# Tuning a minibinder against a bacterial phosphotyrosine phosphatase

The target is a low molecular weight phosphotyrosine protein phosphatase from Gammaproteobacteria: MNHSVLFVCLGNICRSPTAEGVFRKLVEEAHPDNQLIIDSAGTTGYHAGEHADSRAISAAKNRGYDLSKILSRQVRESDFHEFDFIIAMDRENYRNLKHLAVQTGNECYIDKIRLFLTYSQQAAYQEVPDPYYGGAKGFDLVIDLIEDASHGLIKQLSVK

The starting design is an 82-residue minibinder: MSAELAIFILRNHYEKYEKVKNDPEIPEENKELARKDFERLKKWLFNEMVKQGLSFSEEQWDFIREAMGQEMYDKLKEKLAQ

Here is the predicted structure of the unmutated complex.
């Protein structure tokens, strides 16, 4: 079975597009022949069809990641079927996804939902903070946390 | 979308916006981004609540009035009354 990973935040314009872009590049560098399906979505659709936040794109670009082609979309019921791992950026995203999973009528989907920083080696952060309302340093912190958690997730997928 | 999930989304975004609005360390341009973002979310959520025909408890309605404002509250009540 091919692995498939969906990164989820509130609007799919800051954190989850960054997670998608960073994880995709790190996977390609570590495993050039990988067959992973990697995507991102939001718990809401209020930014659907928009590109990632220009600040997120800029911060990611400065660190070698390209988010420019990622478009925001809302999580849909089929995502719970199609994705092996549904990765929440924070506990609010996790609770939202759990609620959506229950609404599908298949509670087994809850087991697919993971908090991203559980794959992290650092212990100072349990959640990827929302950088939307903060200054530029918030976007770099988000990338740092995502890189660390991405290495842990890649390692786990490689063992299997 | 359930009524509980709609309220959860509204509360989380409302509380984030209230924190940003009152934080002296946040630049005014970012506060304006937060205001516009919350307005977009409220409009989207209003449409979802109407689309789904949601029912709310008295306590949930009190919160909707607080978070969305009286005008949007009145319009929502009218739309959901059919």

The binder's first helix lies against a helical patch of the target that includes Glu92, Arg95, Asn96, His99 and Leu100, and reaches across to Tyr133. Its second helix meets the target loops carrying Tyr46, His47, Glu50, Tyr132 and Tyr133.

All structures and effects here come from comparing computed models, and none has been measured. Each step makes one mutation in the baseline, the best design so far.

## Arginine in place of Leu5

Leu5, in the binder's first helix, rests against the target's Asn96, His99 and Leu100. What happens when arginine takes over?

The modelled interaction gets much weaker, and the binder can no longer be placed reliably. A long, charged side chain probably suits this partly nonpolar patch poorly.

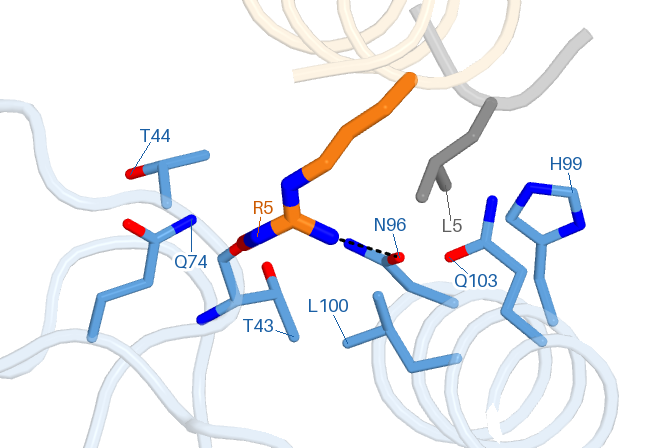
Arginine (orange) in place of Leu5 (gray), with target residues in blue, including Asn96, His99 and Leu100. Each close-up shows one of several predicted models, with close polar atoms joined by dashes; only those that persist from model to model count as bonds in the text.

## Tyrosine in place of Phe8

The binder's Phe8 lies against Glu92, Arg95 and Asn96 of the target. How does tyrosine, which adds only a hydroxyl, compare?

It is computed to be strongly unfavorable, leaving the binder's position uncertain. The lengthened ring may not fit, though there are no dependable contacts to check.

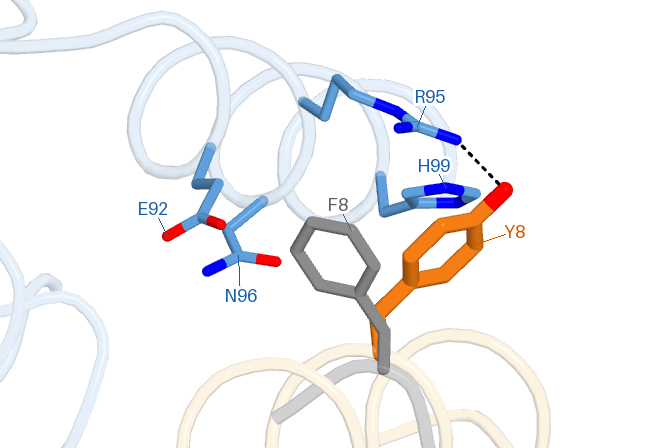
Tyrosine in place of Phe8, with target Glu92, Arg95, Asn96 and His99.

## Glutamate in place of Met1

Met1, at the binder's tip, only grazes the target's Gln103. Does glutamate here make a difference?

The modelled interaction weakens sharply, and no trustworthy arrangement emerges. Methionine's marginal contact does not explain so large an effect.

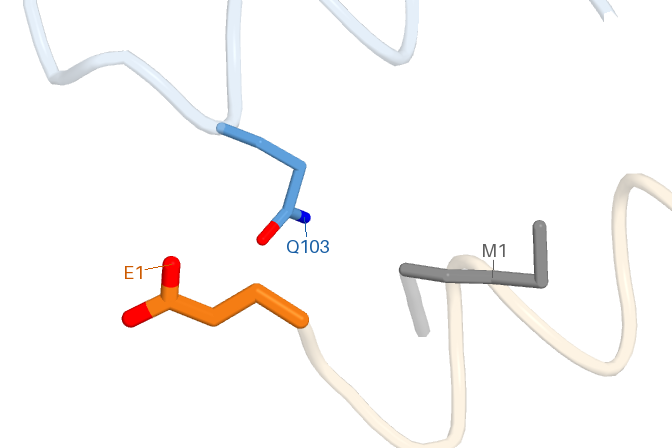
Glutamate in place of Met1, with target Gln103.

## Glycine in place of His13

The binder's His13 hydrogen-bonds to the target's Tyr133. What follows when glycine removes the side chain?

The modelled interaction gets weaker. Gly13 makes no lasting contact, and the binder's Leu5 loses touch with target Asn96. The missing hydrogen bond is a likely cause, and glycine may also loosen the helix.

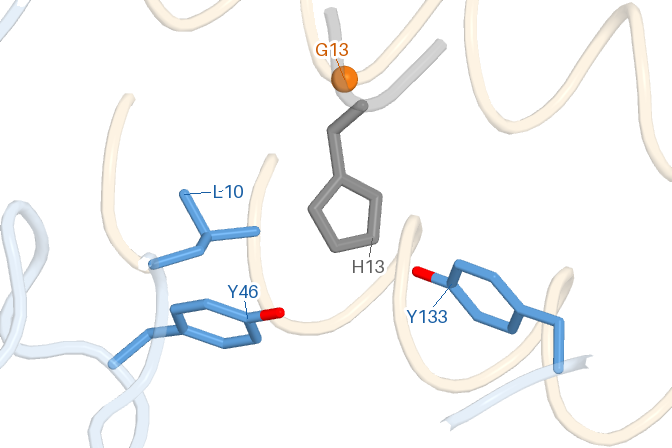
Glycine in place of His13, with target Leu10, Tyr46 and Tyr133.

## Tyrosine in place of Arg40

Arg40, in the binder's second helix, lies against the target's Tyr46 and His47, hydrogen-bonds to the Tyr46 backbone and forms a salt bridge with Glu50. How does tyrosine fare among these partners?

The mutation is computed to be highly unfavorable, with no credible placement of the binder. A rigid ring probably cannot reach the backbone and Glu50 as a flexible polar chain can.

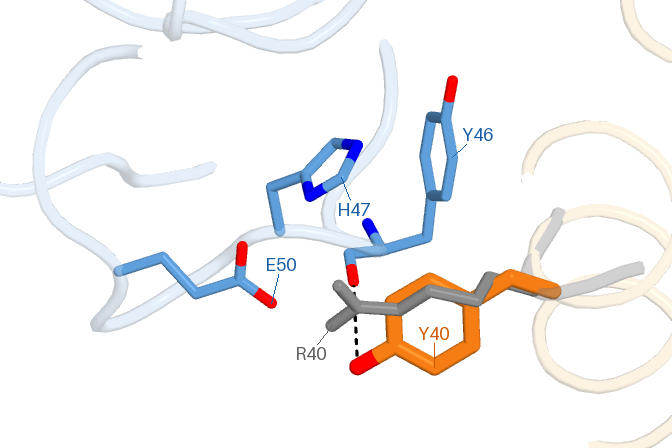
Tyrosine in place of Arg40, with target Tyr46, His47 and Glu50.

## Alanine in place of Leu33

The binder's Leu33 just brushes the target's Arg55 and Tyr132. What does trimming it to alanine do?

The modelled interaction weakens. Ala33 still skims Tyr132 but no longer reaches Arg55. Leucine's bulk may support this edge of the interface, although such faint contacts are thin evidence.

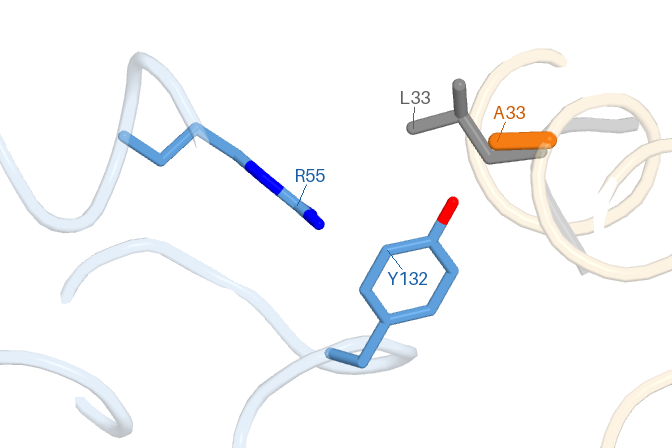
Alanine in place of Leu33, with target Arg55 and Tyr132.

## Isoleucine in place of Leu5

Isoleucine matches the binder's Leu5 in size and nonpolar character. How does it do against the target's Asn96, His99 and Leu100, where leucine sits?

The modelled interaction is far weaker, and the binder finds no dependable position. Shape seems to matter too: isoleucine branches nearer the backbone, which may spoil the fit and is less suited to a helix.

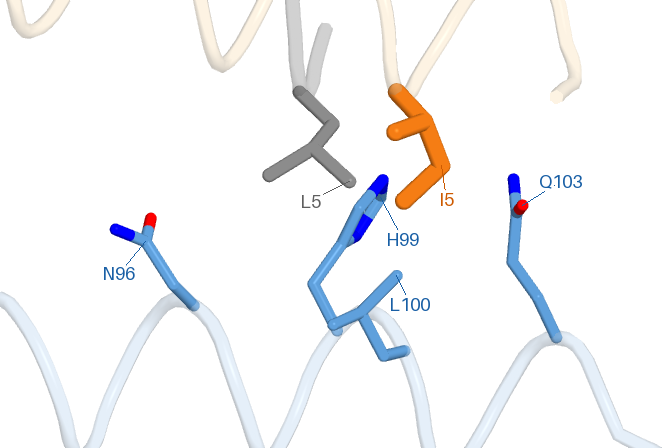
Isoleucine in place of Leu5, with target Asn96, His99, Leu100 and Gln103.

## Proline in place of Leu33

The binder's Leu33 makes only glancing contact with target Arg55 and Tyr132. What is the effect of proline?

This mutation is computed to be unfavorable. Like alanine, Pro33 keeps just a faint contact with Tyr132. Lost reach could account for both results, and proline may also strain the helix.

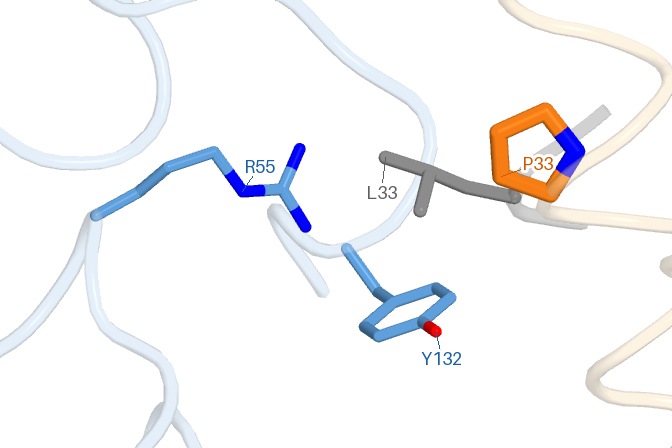
Proline in place of Leu33, with target Arg55 and Tyr132.

## Glutamate in place of Asp37

The binder's Asp37 hydrogen-bonds to the target's Tyr46, His47 and Tyr133 and nestles against Tyr46 and Tyr132. What happens with the same charge on a longer side chain?

The modelled interaction becomes much weaker. Glu37 keeps the bond to His47 and both touches and hydrogen-bonds to Tyr132, but loses Tyr46 and Tyr133. New contacts from binder His13 to target Leu10, and from binder Leu33 to Tyr132, do not compensate. The extra carbon probably pushes the carboxylate out of register.

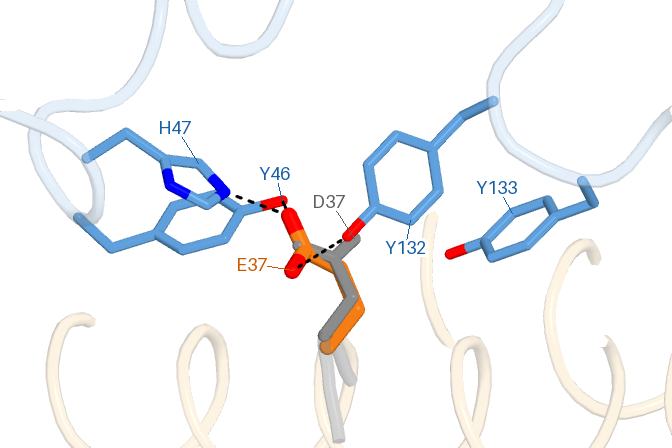
Glutamate in place of Asp37, with target Tyr46, His47, Tyr132 and Tyr133.

## Lysine in place of Met72

Met72, in the binder's fourth helix, has no persistent contact with the target. Does lysine change anything?

The modelled interaction stays about the same, so the baseline stands. Lys72 also stays clear of the target, which probably explains the result. Elsewhere, binder Leu33 settles against target Tyr132, while binder Arg40 loses its bond to the Tyr46 backbone.

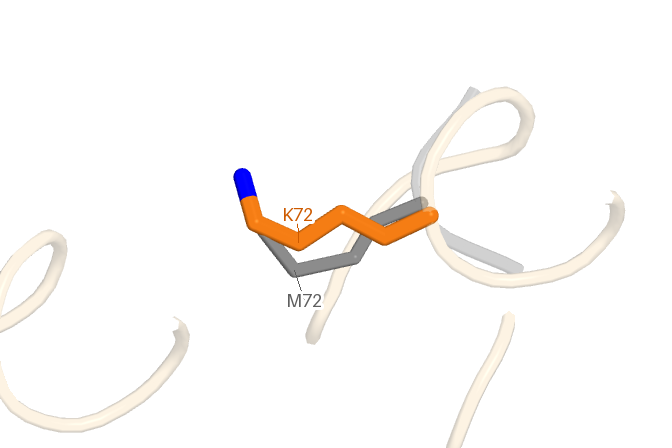
Lysine in place of Met72, with no target residue near enough to show.

## Glutamine in place of Arg40

The binder's Arg40 touches target Tyr46 and His47, bonds to the Tyr46 backbone and pairs with Glu50. How does shorter, uncharged glutamine compare?

The modelled interaction gets stronger, and this design becomes the baseline. Gln40 keeps the packing and backbone bond with Tyr46 and now hydrogen-bonds to Glu50. The His47 contact goes, as does the bond from binder Asp37 to target Tyr133. A compact, flexible polar group seems sufficient here, though the contacts alone do not explain the gain.

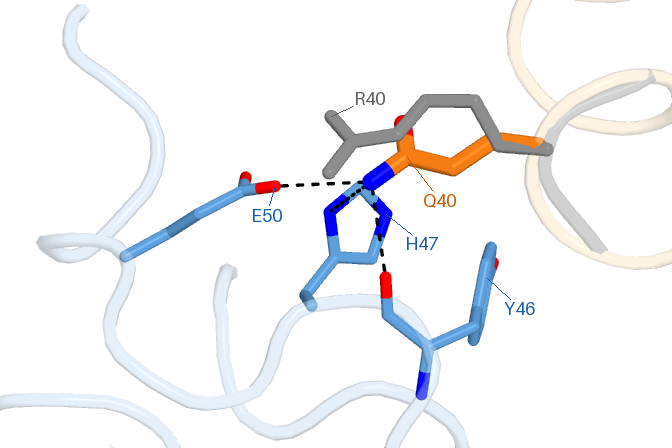
Glutamine in place of Arg40, with target Tyr46, His47 and Glu50.

## Glutamate in place of Phe8

In the new baseline, the binder's Phe8 leans on the target's Arg95. What comes of exchanging the ring for an acid?

The mutation is computed to be favorable and joins Gln40 in the baseline. Glu8 forms a salt bridge with Arg95. A flexible side chain of opposite charge probably complements the arginine better than either aromatic ring does.

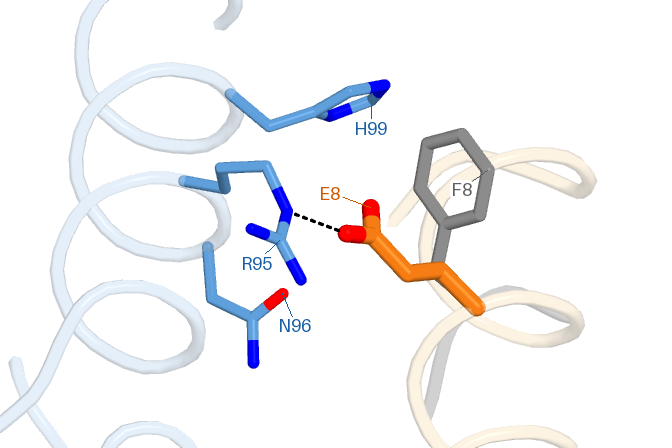
Glutamate in place of Phe8, with target Arg95, Asn96 and His99.

## Asparagine in place of Gly53

Gly53 sits in a binder loop, with no regular target contact. What does asparagine do there?

The modelled interaction is essentially unchanged, and the baseline keeps glycine. Asn53 does not engage the target either, and asparagine can often adopt the loop conformations that glycine does.

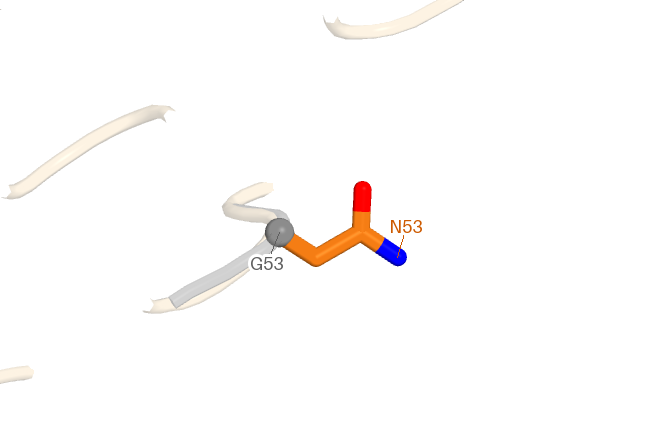
Asparagine in place of Gly53, with no target residue within drawing range.

## Phenylalanine in place of Asp37

The binder's Asp37 now hydrogen-bonds to target Tyr46 and His47 and sits against Tyr46 and Tyr132. How does phenylalanine fare among these rings?

It is computed to be very unfavorable, and the binder's placement becomes unreliable. Phenylalanine cannot supply those hydrogen bonds and, like glutamate, is probably too large.

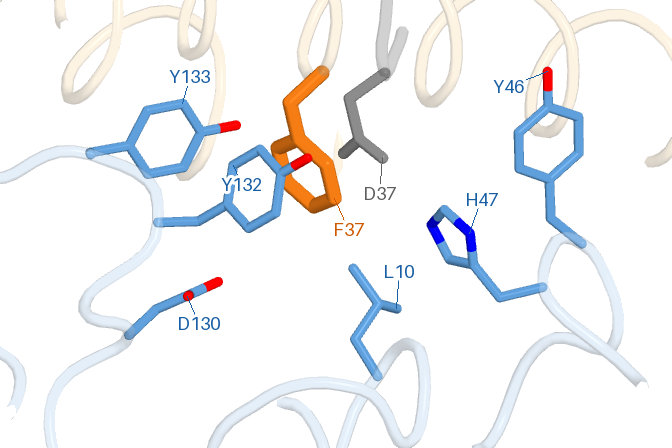
Phenylalanine in place of Asp37, with target residues including Tyr46, His47, Tyr132 and Tyr133.

## Glutamine in place of Leu5

The binder's Leu5 still rests on target Asn96, His99 and Leu100. What does a neutral, polar glutamine bring?

The modelled interaction gets weaker, so leucine stays. Gln5 touches His99 and hydrogen-bonds to Gln103, but gives up Asn96 and Leu100. Binder Glu8 gains packing against target Arg95, and binder Asn12 a hydrogen bond to Glu92. These additions apparently cannot replace leucine's nonpolar fit.

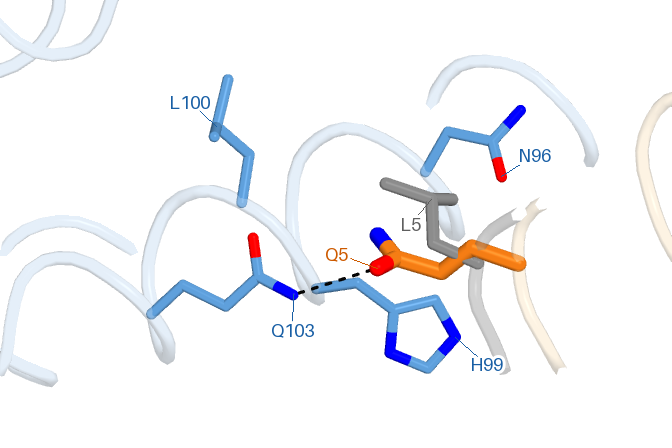
Glutamine in place of Leu5, with target Asn96, His99, Leu100 and Gln103.

## What this target asks of a binder

The best design carries glutamine in place of Arg40 and glutamate in place of Phe8, and its modelled interaction is confidently placed and much stronger than at the start: MSAELAIEILRNHYEKYEKVKNDPEIPEENKELARKDFEQLKKWLFNEMVKQGLSFSEEQWDFIREAMGQEMYDKLKEKLAQ

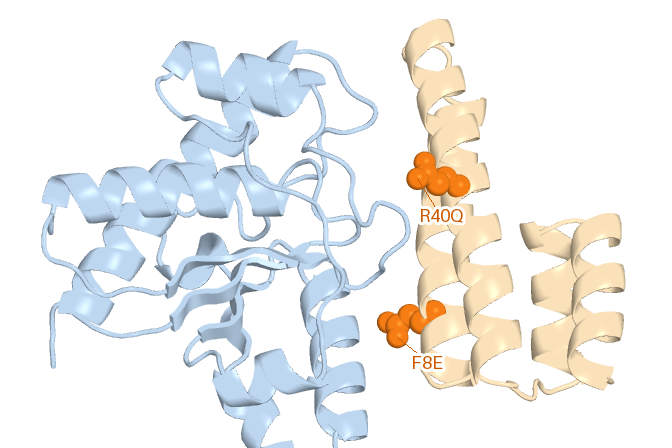
The final complex, with the target pale blue, the binder pale orange and the mutated side chains as orange spheres.

On the binder's first helix, the predictions favor leucine at position 5 against target Asn96, His99 and Leu100, an acid at 8 facing Arg95, and histidine at 13 bonding to Tyr133. On the second, they favor leucine at 33, a short acid at 37 bonding to Tyr46 and His47, and glutamine at 40 linking the Tyr46 backbone to Glu50.

The model also has binder Lys16 paired with target Asp130, and binder Leu41 and Trp44 against target Tyr46, though these positions remain untested.

The predictions argue against tyrosine at binder positions 8 and 40, larger side chains at 37, smaller ones at 13 and 33, and glutamate at 1. At position 5 they disfavor charge, polarity and even isoleucine, so chemical similarity alone is a poor guide to fit.